# A nanobody against a Verrucomicrobiota carrier domain

The surface of a small helical protein mixes charges, greasy side chains and exposed backbone. A binder has to push water off that surface and replace it with something at least as agreeable. Here the target is a carrier domain-containing protein from an unclassified Verrucomicrobiota bacterium, possibly just one domain of it, and the binder is a nanobody. All structures and binding effects below are model predictions, not experimental findings.

Target: MTNTAQRVRELAAEEFQVSANEVQPTSGPEDIKGWDSTAHMRLMARIEETFSVSLDIEEIVEMVTIQAIIDTIKAKIGKS

Starting nanobody: EVQLVESGGGLVQAGGSLRLSCVASGILLFLTKMAWYRQPPGNERDWVATIQGKRIKYADSVKGRFTVSRDNAKNTLYLQMNSLEPEDTATYYCWDENNKIWGQGTLVTVSS

Predicted structure:
């Protein structure tokens, strides 16, 4: 598991109020009960701060799994 | 405030197709457990399909004929209905499972 992936899992676990073991790359809102709109937007803000990236609404609405979040961050870090 | 507005209903011949839309405001659809229901005339509301994240489920009666999709940027849920039969005649509703909100419904009439 990459450093980015591990950090995303930790942040998601905190915001969704679940254990890190319950946060898998394939996990989406259908798998994690605490993953609602408020928690998602808090997670996005934490990601922007932690990784020093800026997320557009078009990117945010496509982050439907933990892996999608990780992939988006990696793409933005690679470009900036 | 959450609002759901369905559209796209109408009269169609058996074997035809229609696409219904449900435009949402006050929520992000991709984060919400959403469903399509239908209410045939004089009957109870029946479950048609559910979408949550990437998970989509269909009632056996519509599987293979109906397809749910979502346009996250437009915050719109779709129901593509193919191979329509007269028993598909109903008012179709979108349902926000998380907030327990119904849309106003859109009438689909399938003639033989």
């Amino acid at each position: 598991m990459t450093n980015t992936a591990q950090r995303v899992r930790e942040l998601a676990a905190e915001e969704f109020q679940v254990s890190a073991n319950e946060v898998q790359p394939t996990s989406g809102p259908e798998d994690i009960k605490g993953w609602d709109s408020t928690a998602h937007m808090r997670l996005m803000a934490r990601i922007e701060e932690t990784f020093s990236v800026s997320l557009d609404i078009e990117e945010i609405v496509e982050m439907v799994t933990i892996q999608a979040i990780i992939d988006t961050i990696k793409a933005k870090i690679g470009k900036s | 405030e959450v609002q759901l507005v369905e559209s796209g209903g109408g009269l169609v011949q058996a074997g035809g197709s229609l696409r219904l839309s449900c435009v949402a405001s006050g929520i992000l659809l991709f984060l919400t457990k959403m469903a399509w229901y239908r209410q045939p005339p004089g009957n109870e509301r029946d479950w048609v399909a559910t979408i949550q994240g990437k998970r989509i489920k269909y009632a056996d009666s519509v599987k293979g004929r109906f397809t749910v999709s979502r346009d996250n940027a437009k915050n719109t849920l779709y129901l593509q209905m193919n191979s329509l039969e007269p028993e598909d005649t109903a008012t179709y509703y979108c349902w926000d499972e998380n907030n327990k909100i119904w849309g106003q419904g859109t009438l689909v009439t399938v003639s033989s």

Residues are numbered sequentially along each chain, without an antibody numbering scheme. Each variant makes one change to the nanobody and is compared with the baseline, the best design so far. The first baseline is the starting nanobody, which the model cannot place on the target with confidence.

## The CDR1 and CDR2 loops

What does tryptophan in place of Leu31, in CDR1, do? It is predicted to be harmful. Neither version has a reliable pose, so contacts cannot explain the cost of the large ring.

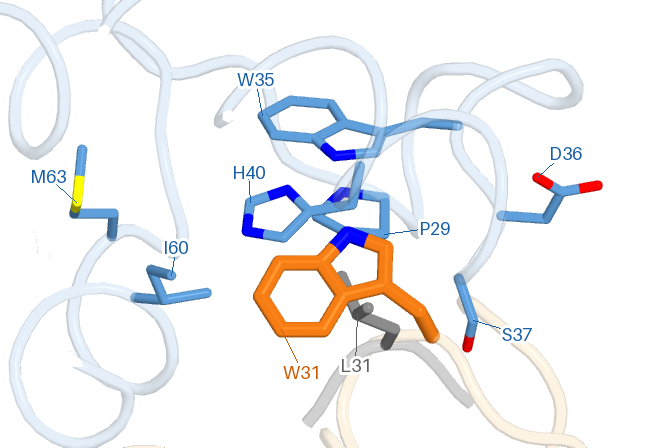
Tryptophan in place of Leu31 near target Pro29, Trp35 and His40, with the old side chain gray, the new one orange and target residues blue. Only one of the repeated predictions is pictured each time, with dashes for its possible hydrogen bonds; the text goes by what most predictions agree on, which may be fewer bonds.

How does glutamine in place of Leu31 fare? This variant is also a poorer predicted binder. A polar amide replaces a hydrocarbon, but the placement stays too uncertain to show why that matters.

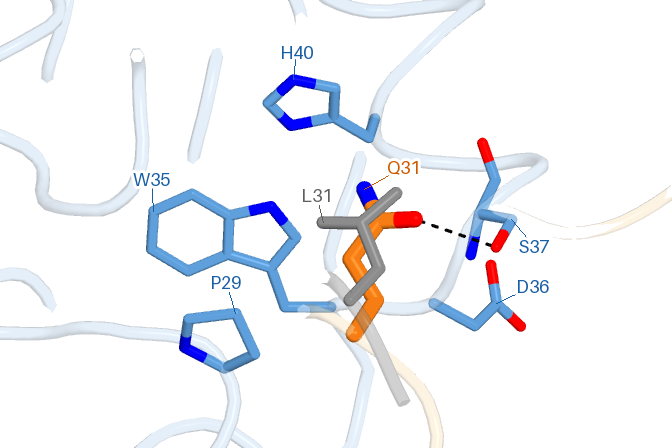
Glutamine in place of Leu31, with target Pro29, Asp36, Ser37 and His40.

In CDR2, what follows from tryptophan in place of Gln52? The change is predicted to be harmless, leaving things about level. The ring rests against the target's Pro29 and Glu30, but this brings no clear advantage and is not kept.

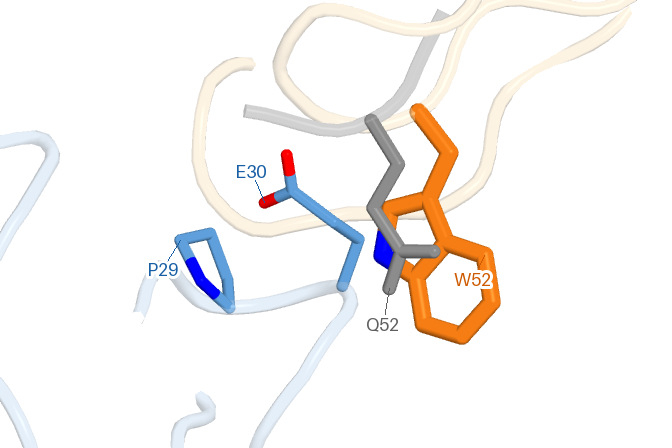
Tryptophan in place of Gln52, with target Pro29 and Glu30.

What about serine in place of Leu28, in CDR1? It is predicted to be harmful. Serine offers much less nonpolar surface, though without a dependable pose no particular lost contact can be blamed.

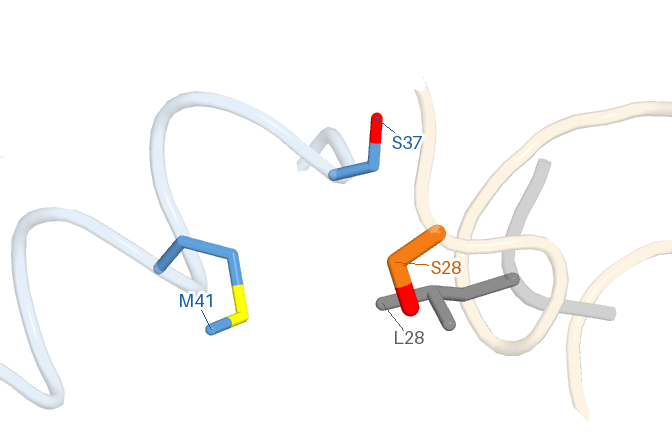
Serine in place of Leu28, with target Ser37 and Met41.

## The middle of CDR2

Does arginine in place of Lys54 make a difference? Yes, this is a better predicted binder, and it becomes the baseline. The nanobody now has a credible pose. Arg54 forms salt bridges with the target's Glu30 and Asp31, packs against Glu30 and hydrogen-bonds to the backbone of target Thr26. Its own backbone also bonds to Glu30. Lysine carries the same charge, so the gain probably comes from arginine's broad guanidinium group, which can engage several oxygens at once.

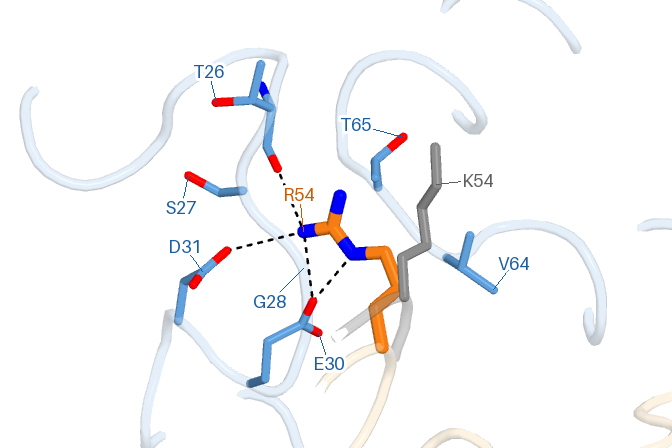
Arginine in place of Lys54, with target Thr26, Glu30 and Asp31.

What happens with lysine in place of Gln52? The change is predicted to be helpful and is carried forward. Glutamine lay against the target's Glu30 alone, while lysine also covers Pro29. Tryptophan reached both in the earlier background without benefit, so lysine's flexibility or its positive charge in an acidic neighborhood may matter too.

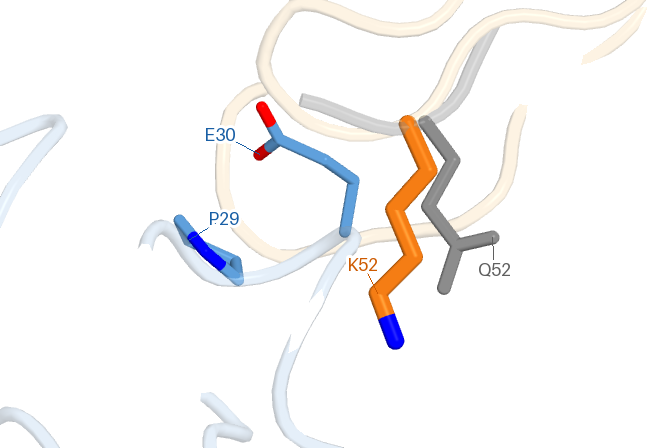
Lysine in place of Gln52, with target Pro29 and Glu30.

## Positions 30 and 31 of CDR1, and 55 of CDR2

How does the nanobody respond to leucine in place of Phe30? It becomes a far poorer predicted binder. The CDR1 phenylalanine nestles against the target's His40, Val61 and Val64, and with leucine the pose is no longer reliable. Being hydrophobic seems insufficient here without the ring's size or flat shape.

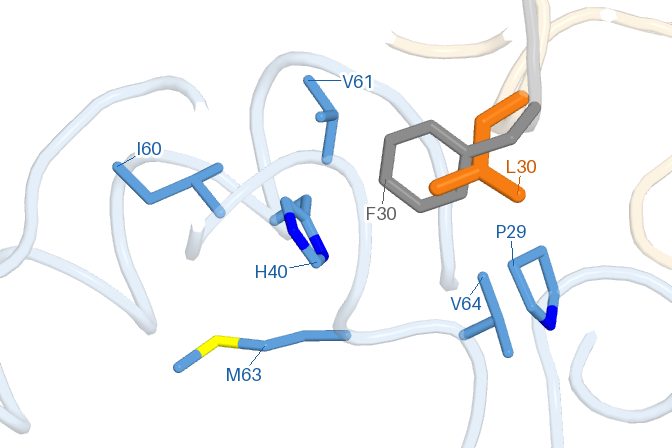
Leucine in place of Phe30, with target His40, Val61 and Val64.

What is the effect of proline in place of Arg55, in CDR2? It is predicted to be very harmful. Arg55 makes a salt bridge with the target's Asp31, packs against Glu30 and hydrogen-bonds to that residue's backbone. With proline, the model cannot settle on a placement. The charge is gone, and proline's ring may also distort the loop.

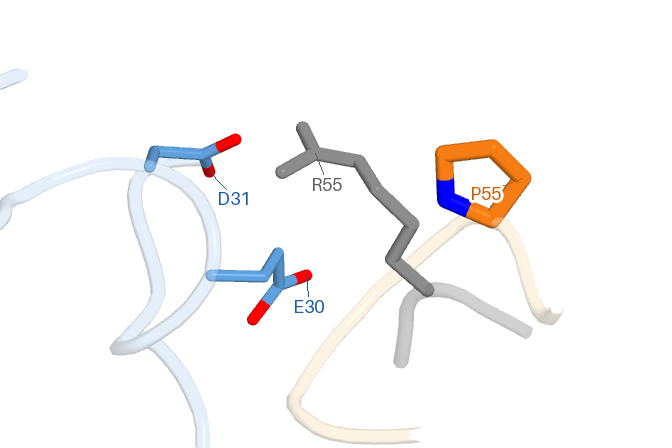
Proline in place of Arg55, laid onto the earlier design's pose, with target Glu30 and Asp31.

What comes of aspartate in place of Leu31? A far poorer predicted binder results. In this baseline, leucine sits against the target's Pro29, Asp36, Ser37 and His40, while the aspartate variant has no trustworthy pose. Burying a negative charge beside target Asp36 would plausibly be costly.

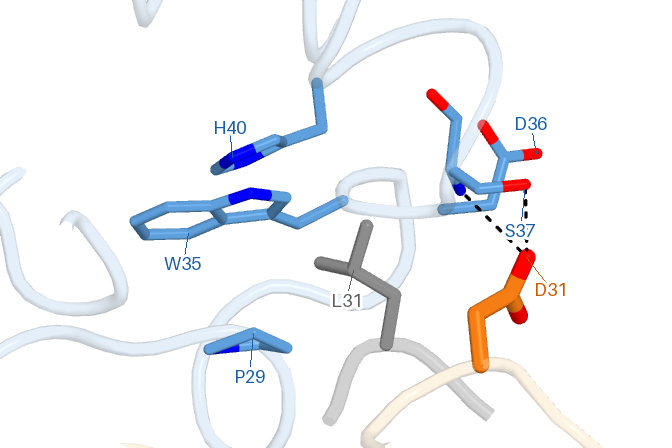
Aspartate in place of Leu31, with target Pro29, Asp36, Ser37 and His40.

And asparagine in place of Leu31? This is predicted to be harmful, though less severely. Asparagine still touches the target's Pro29 and Asp36, and it hydrogen-bonds to Ser37 and to the backbones of Asp36 and Ser37. However, it gives up leucine's packing against Ser37 and His40, and the nanobody's Arg54 loses touch with target Thr65. The new hydrogen bonds apparently do not repay the lost nonpolar contact.

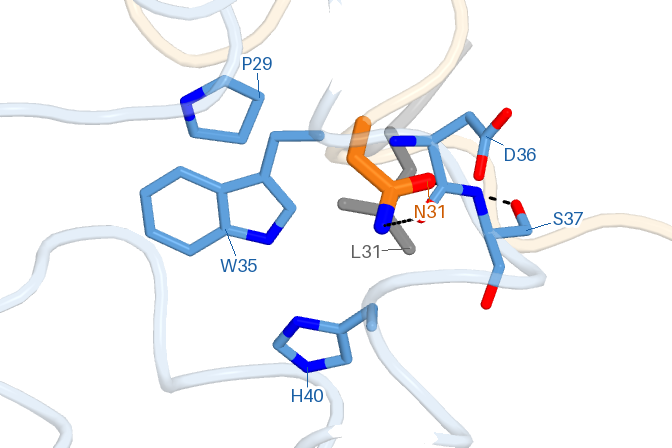
Asparagine in place of Leu31, with target Pro29, Asp36, Ser37 and His40.

What does tyrosine in place of Phe30 bring? The change is predicted to be very harmful, and confidence in the pose disappears. Tyrosine adds only a hydroxyl, which may find neither room nor a partner among the target's His40, Val61 and Val64. Taken with the leucine result, this suggests a close fit for phenylalanine.

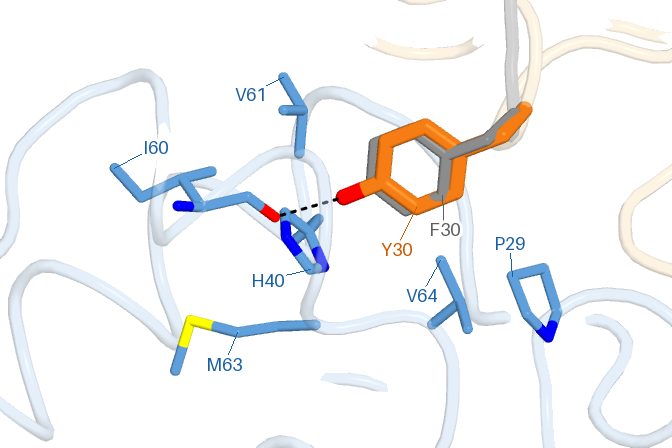
Tyrosine in place of Phe30, with target His40, Val61 and Val64.

## Positions 52 to 55 of CDR2

What happens with glutamate in place of Arg54? This variant is a much poorer predicted binder, with no dependable pose. Where arginine paired with the target's Glu30 and Asp31, glutamate would set a third acid beside them. Repulsion and the loss of arginine's hydrogen-bond donors are the likely causes.

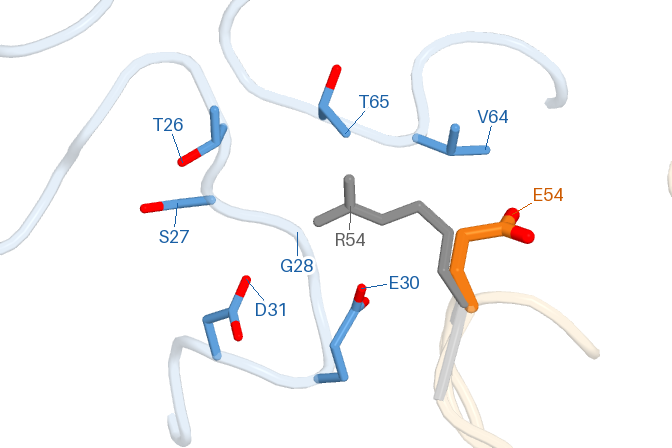
Glutamate in place of Arg54, with target Thr26, Glu30 and Asp31.

How does asparagine in place of Gly53 compare? It is predicted to be harmful. Glycine only grazes the target's Glu30, whereas asparagine presses against it, and the pose shifts. The nanobody's Leu28 gains contacts with target Ser37, His40 and Met41. Meanwhile Lys52 comes off target Pro29 and Glu30, and Arg54 loses its bond to the target's Thr26 backbone. The added side chain seems to dislodge its more valuable neighbors.

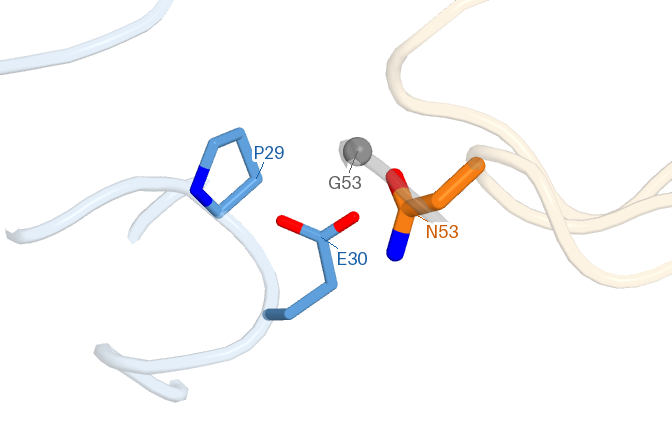
Asparagine in place of Gly53, with target Pro29 and Glu30.

What follows from alanine in place of Lys52? The predicted binder is far poorer. Lysine lies along the target's Pro29 and Glu30, but alanine's methyl group hardly reaches Glu30. Both length and charge are removed, and either could account for the loss.

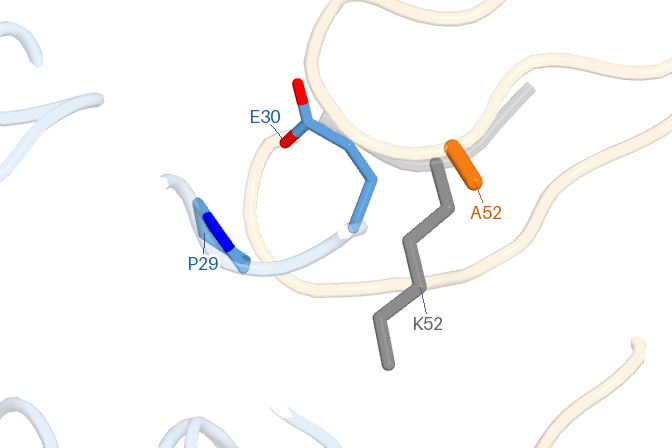
Alanine in place of Lys52, with target Pro29 and Glu30.

How about asparagine in place of Arg55? The model predicts a harmful effect, milder than that of proline. Asparagine keeps the packing against target Glu30 but loses the hydrogen bond to its backbone and the salt bridge with Asp31. This points to arginine's charged tip as an important part of its contribution.

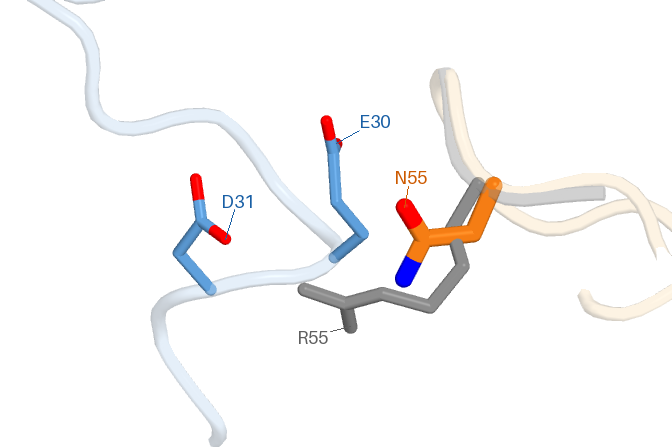
Asparagine in place of Arg55, with target Glu30 and Asp31.

## Positions 31 and 32 of CDR1, and 53 of CDR2

What does phenylalanine in place of Leu31 do? It gives a better predicted binder and a new baseline. The ring keeps leucine's contacts with the target's Pro29, Asp36, Ser37 and His40 and extends to Trp35 and Val64. A backbone-to-backbone hydrogen bond also forms with target Ser37.

The nanobody's other residues adjust. Leu28 gains a backbone hydrogen bond to target Ser37 and packs against Met41, and Lys52 bonds to the target's Pro29 backbone. Phe30 leaves target His40 and Val61, and Arg54 leaves Thr65. Phenylalanine probably fills this spot more completely than leucine. Tryptophan may be too large, although it was tried only in the starting background.

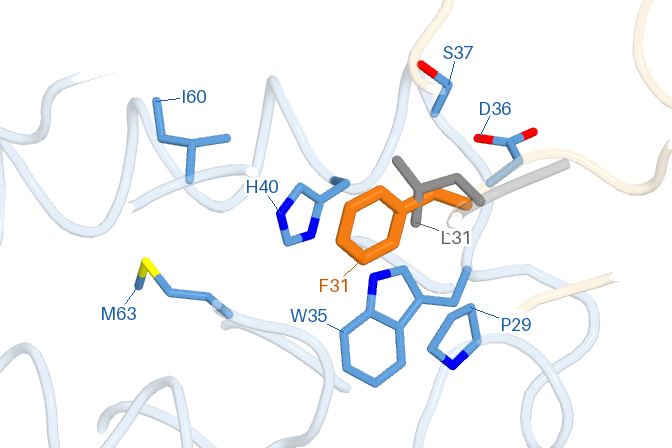
Phenylalanine in place of Leu31, with target Pro29, Trp35, Asp36, Ser37 and His40.

What is the result of tyrosine in place of Gly53? It is predicted to be very harmful. Glycine just brushes the target's Pro29 and Glu30, and with tyrosine no convincing pose remains. As with asparagine, the loop may lack room for a side chain, or it may need a backbone shape that glycine adopts most easily.

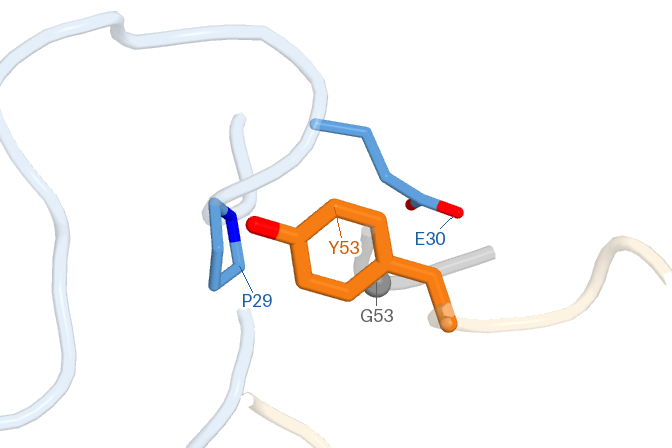
Tyrosine in place of Gly53, with target Pro29 and Glu30.

Does asparagine in place of Thr32, in CDR1, alter the picture? It is predicted to be helpful and joins the baseline. Threonine makes only glancing contact with the target's Ser37, while asparagine hydrogen-bonds to its backbone. The nanobody's Phe31 loses its own backbone bond to Ser37, so one bond is traded for another. Asparagine's may have better geometry, but the contacts do not settle this.

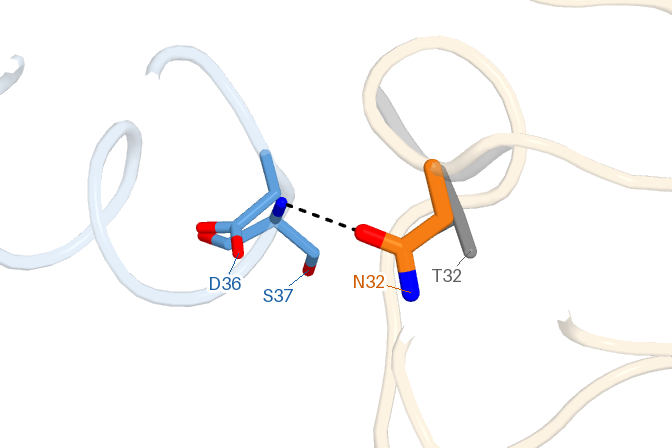
Asparagine in place of Thr32, with target Asp36 and Ser37.

What about aspartate in place of Asn32? The change is predicted to be harmless but offers no clear gain, so asparagine stays. The hydrogen bond to the target's Ser37 backbone survives. Aspartate brings a like charge close to target Asp36, while the nanobody's Asn98 newly packs against that residue, and these effects may roughly cancel.

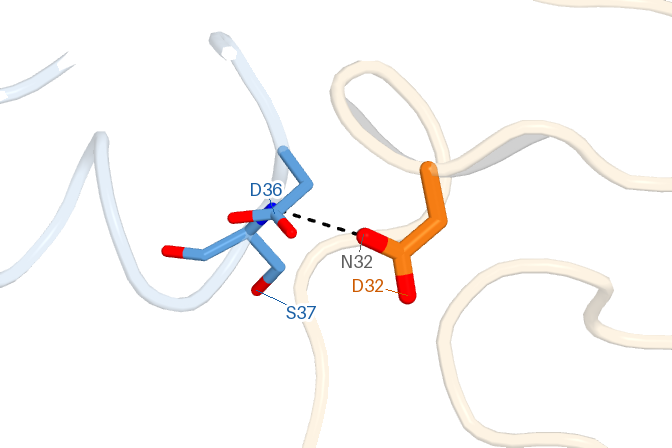
Aspartate in place of Asn32, with target Asp36 and Ser37.

## What this target asks of a binder

The best design carries Phe31, Asn32, Lys52 and Arg54. It is a far better predicted binder than the starting nanobody, and its interface is modelled with confidence.

Final nanobody: EVQLVESGGGLVQAGGSLRLSCVASGILLFFNKMAWYRQPPGNERDWVATIKGRRIKYADSVKGRFTVSRDNAKNTLYLQMNSLEPEDTATYYCWDENNKIWGQGTLVTVSS

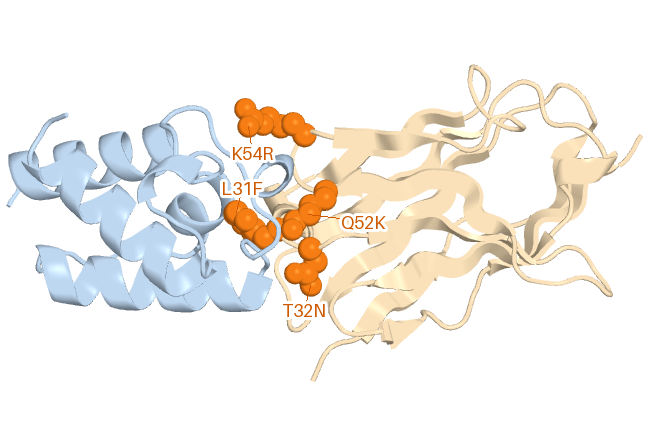
The whole final complex, with the target pale blue, the nanobody pale orange and the side chains that differ from the start as orange spheres.

In CDR1, the predictions favor well-fitted nonpolar side chains. Phe31 spreads across the target's Pro29, Trp35, Asp36, Ser37, His40 and Val64, with Phe30 alongside on Pro29 and Val64. Leu28 covers target Met41 and Val61, and Ile27, which was never varied, rests on Ser37. Position 32 suits a small side chain that can hydrogen-bond to the target's Ser37 backbone, with asparagine and aspartate about equal.

In CDR2, they favor long, positively charged side chains. Arg54 pairs with the target's Glu30 and Asp31, and Arg55 with Asp31. Lys52 packs against target Pro29 and Glu30 and hydrogen-bonds to the backbones of Pro29, Lys33 and Trp35. Position 53, between them, does best as glycine.

The predictions argue against polar side chains or tryptophan at the nanobody's position 31, leucine or tyrosine at 30, and serine at 28. They also disfavor added bulk at 53, an acid at 54, and short, uncharged replacements at 52 or 55.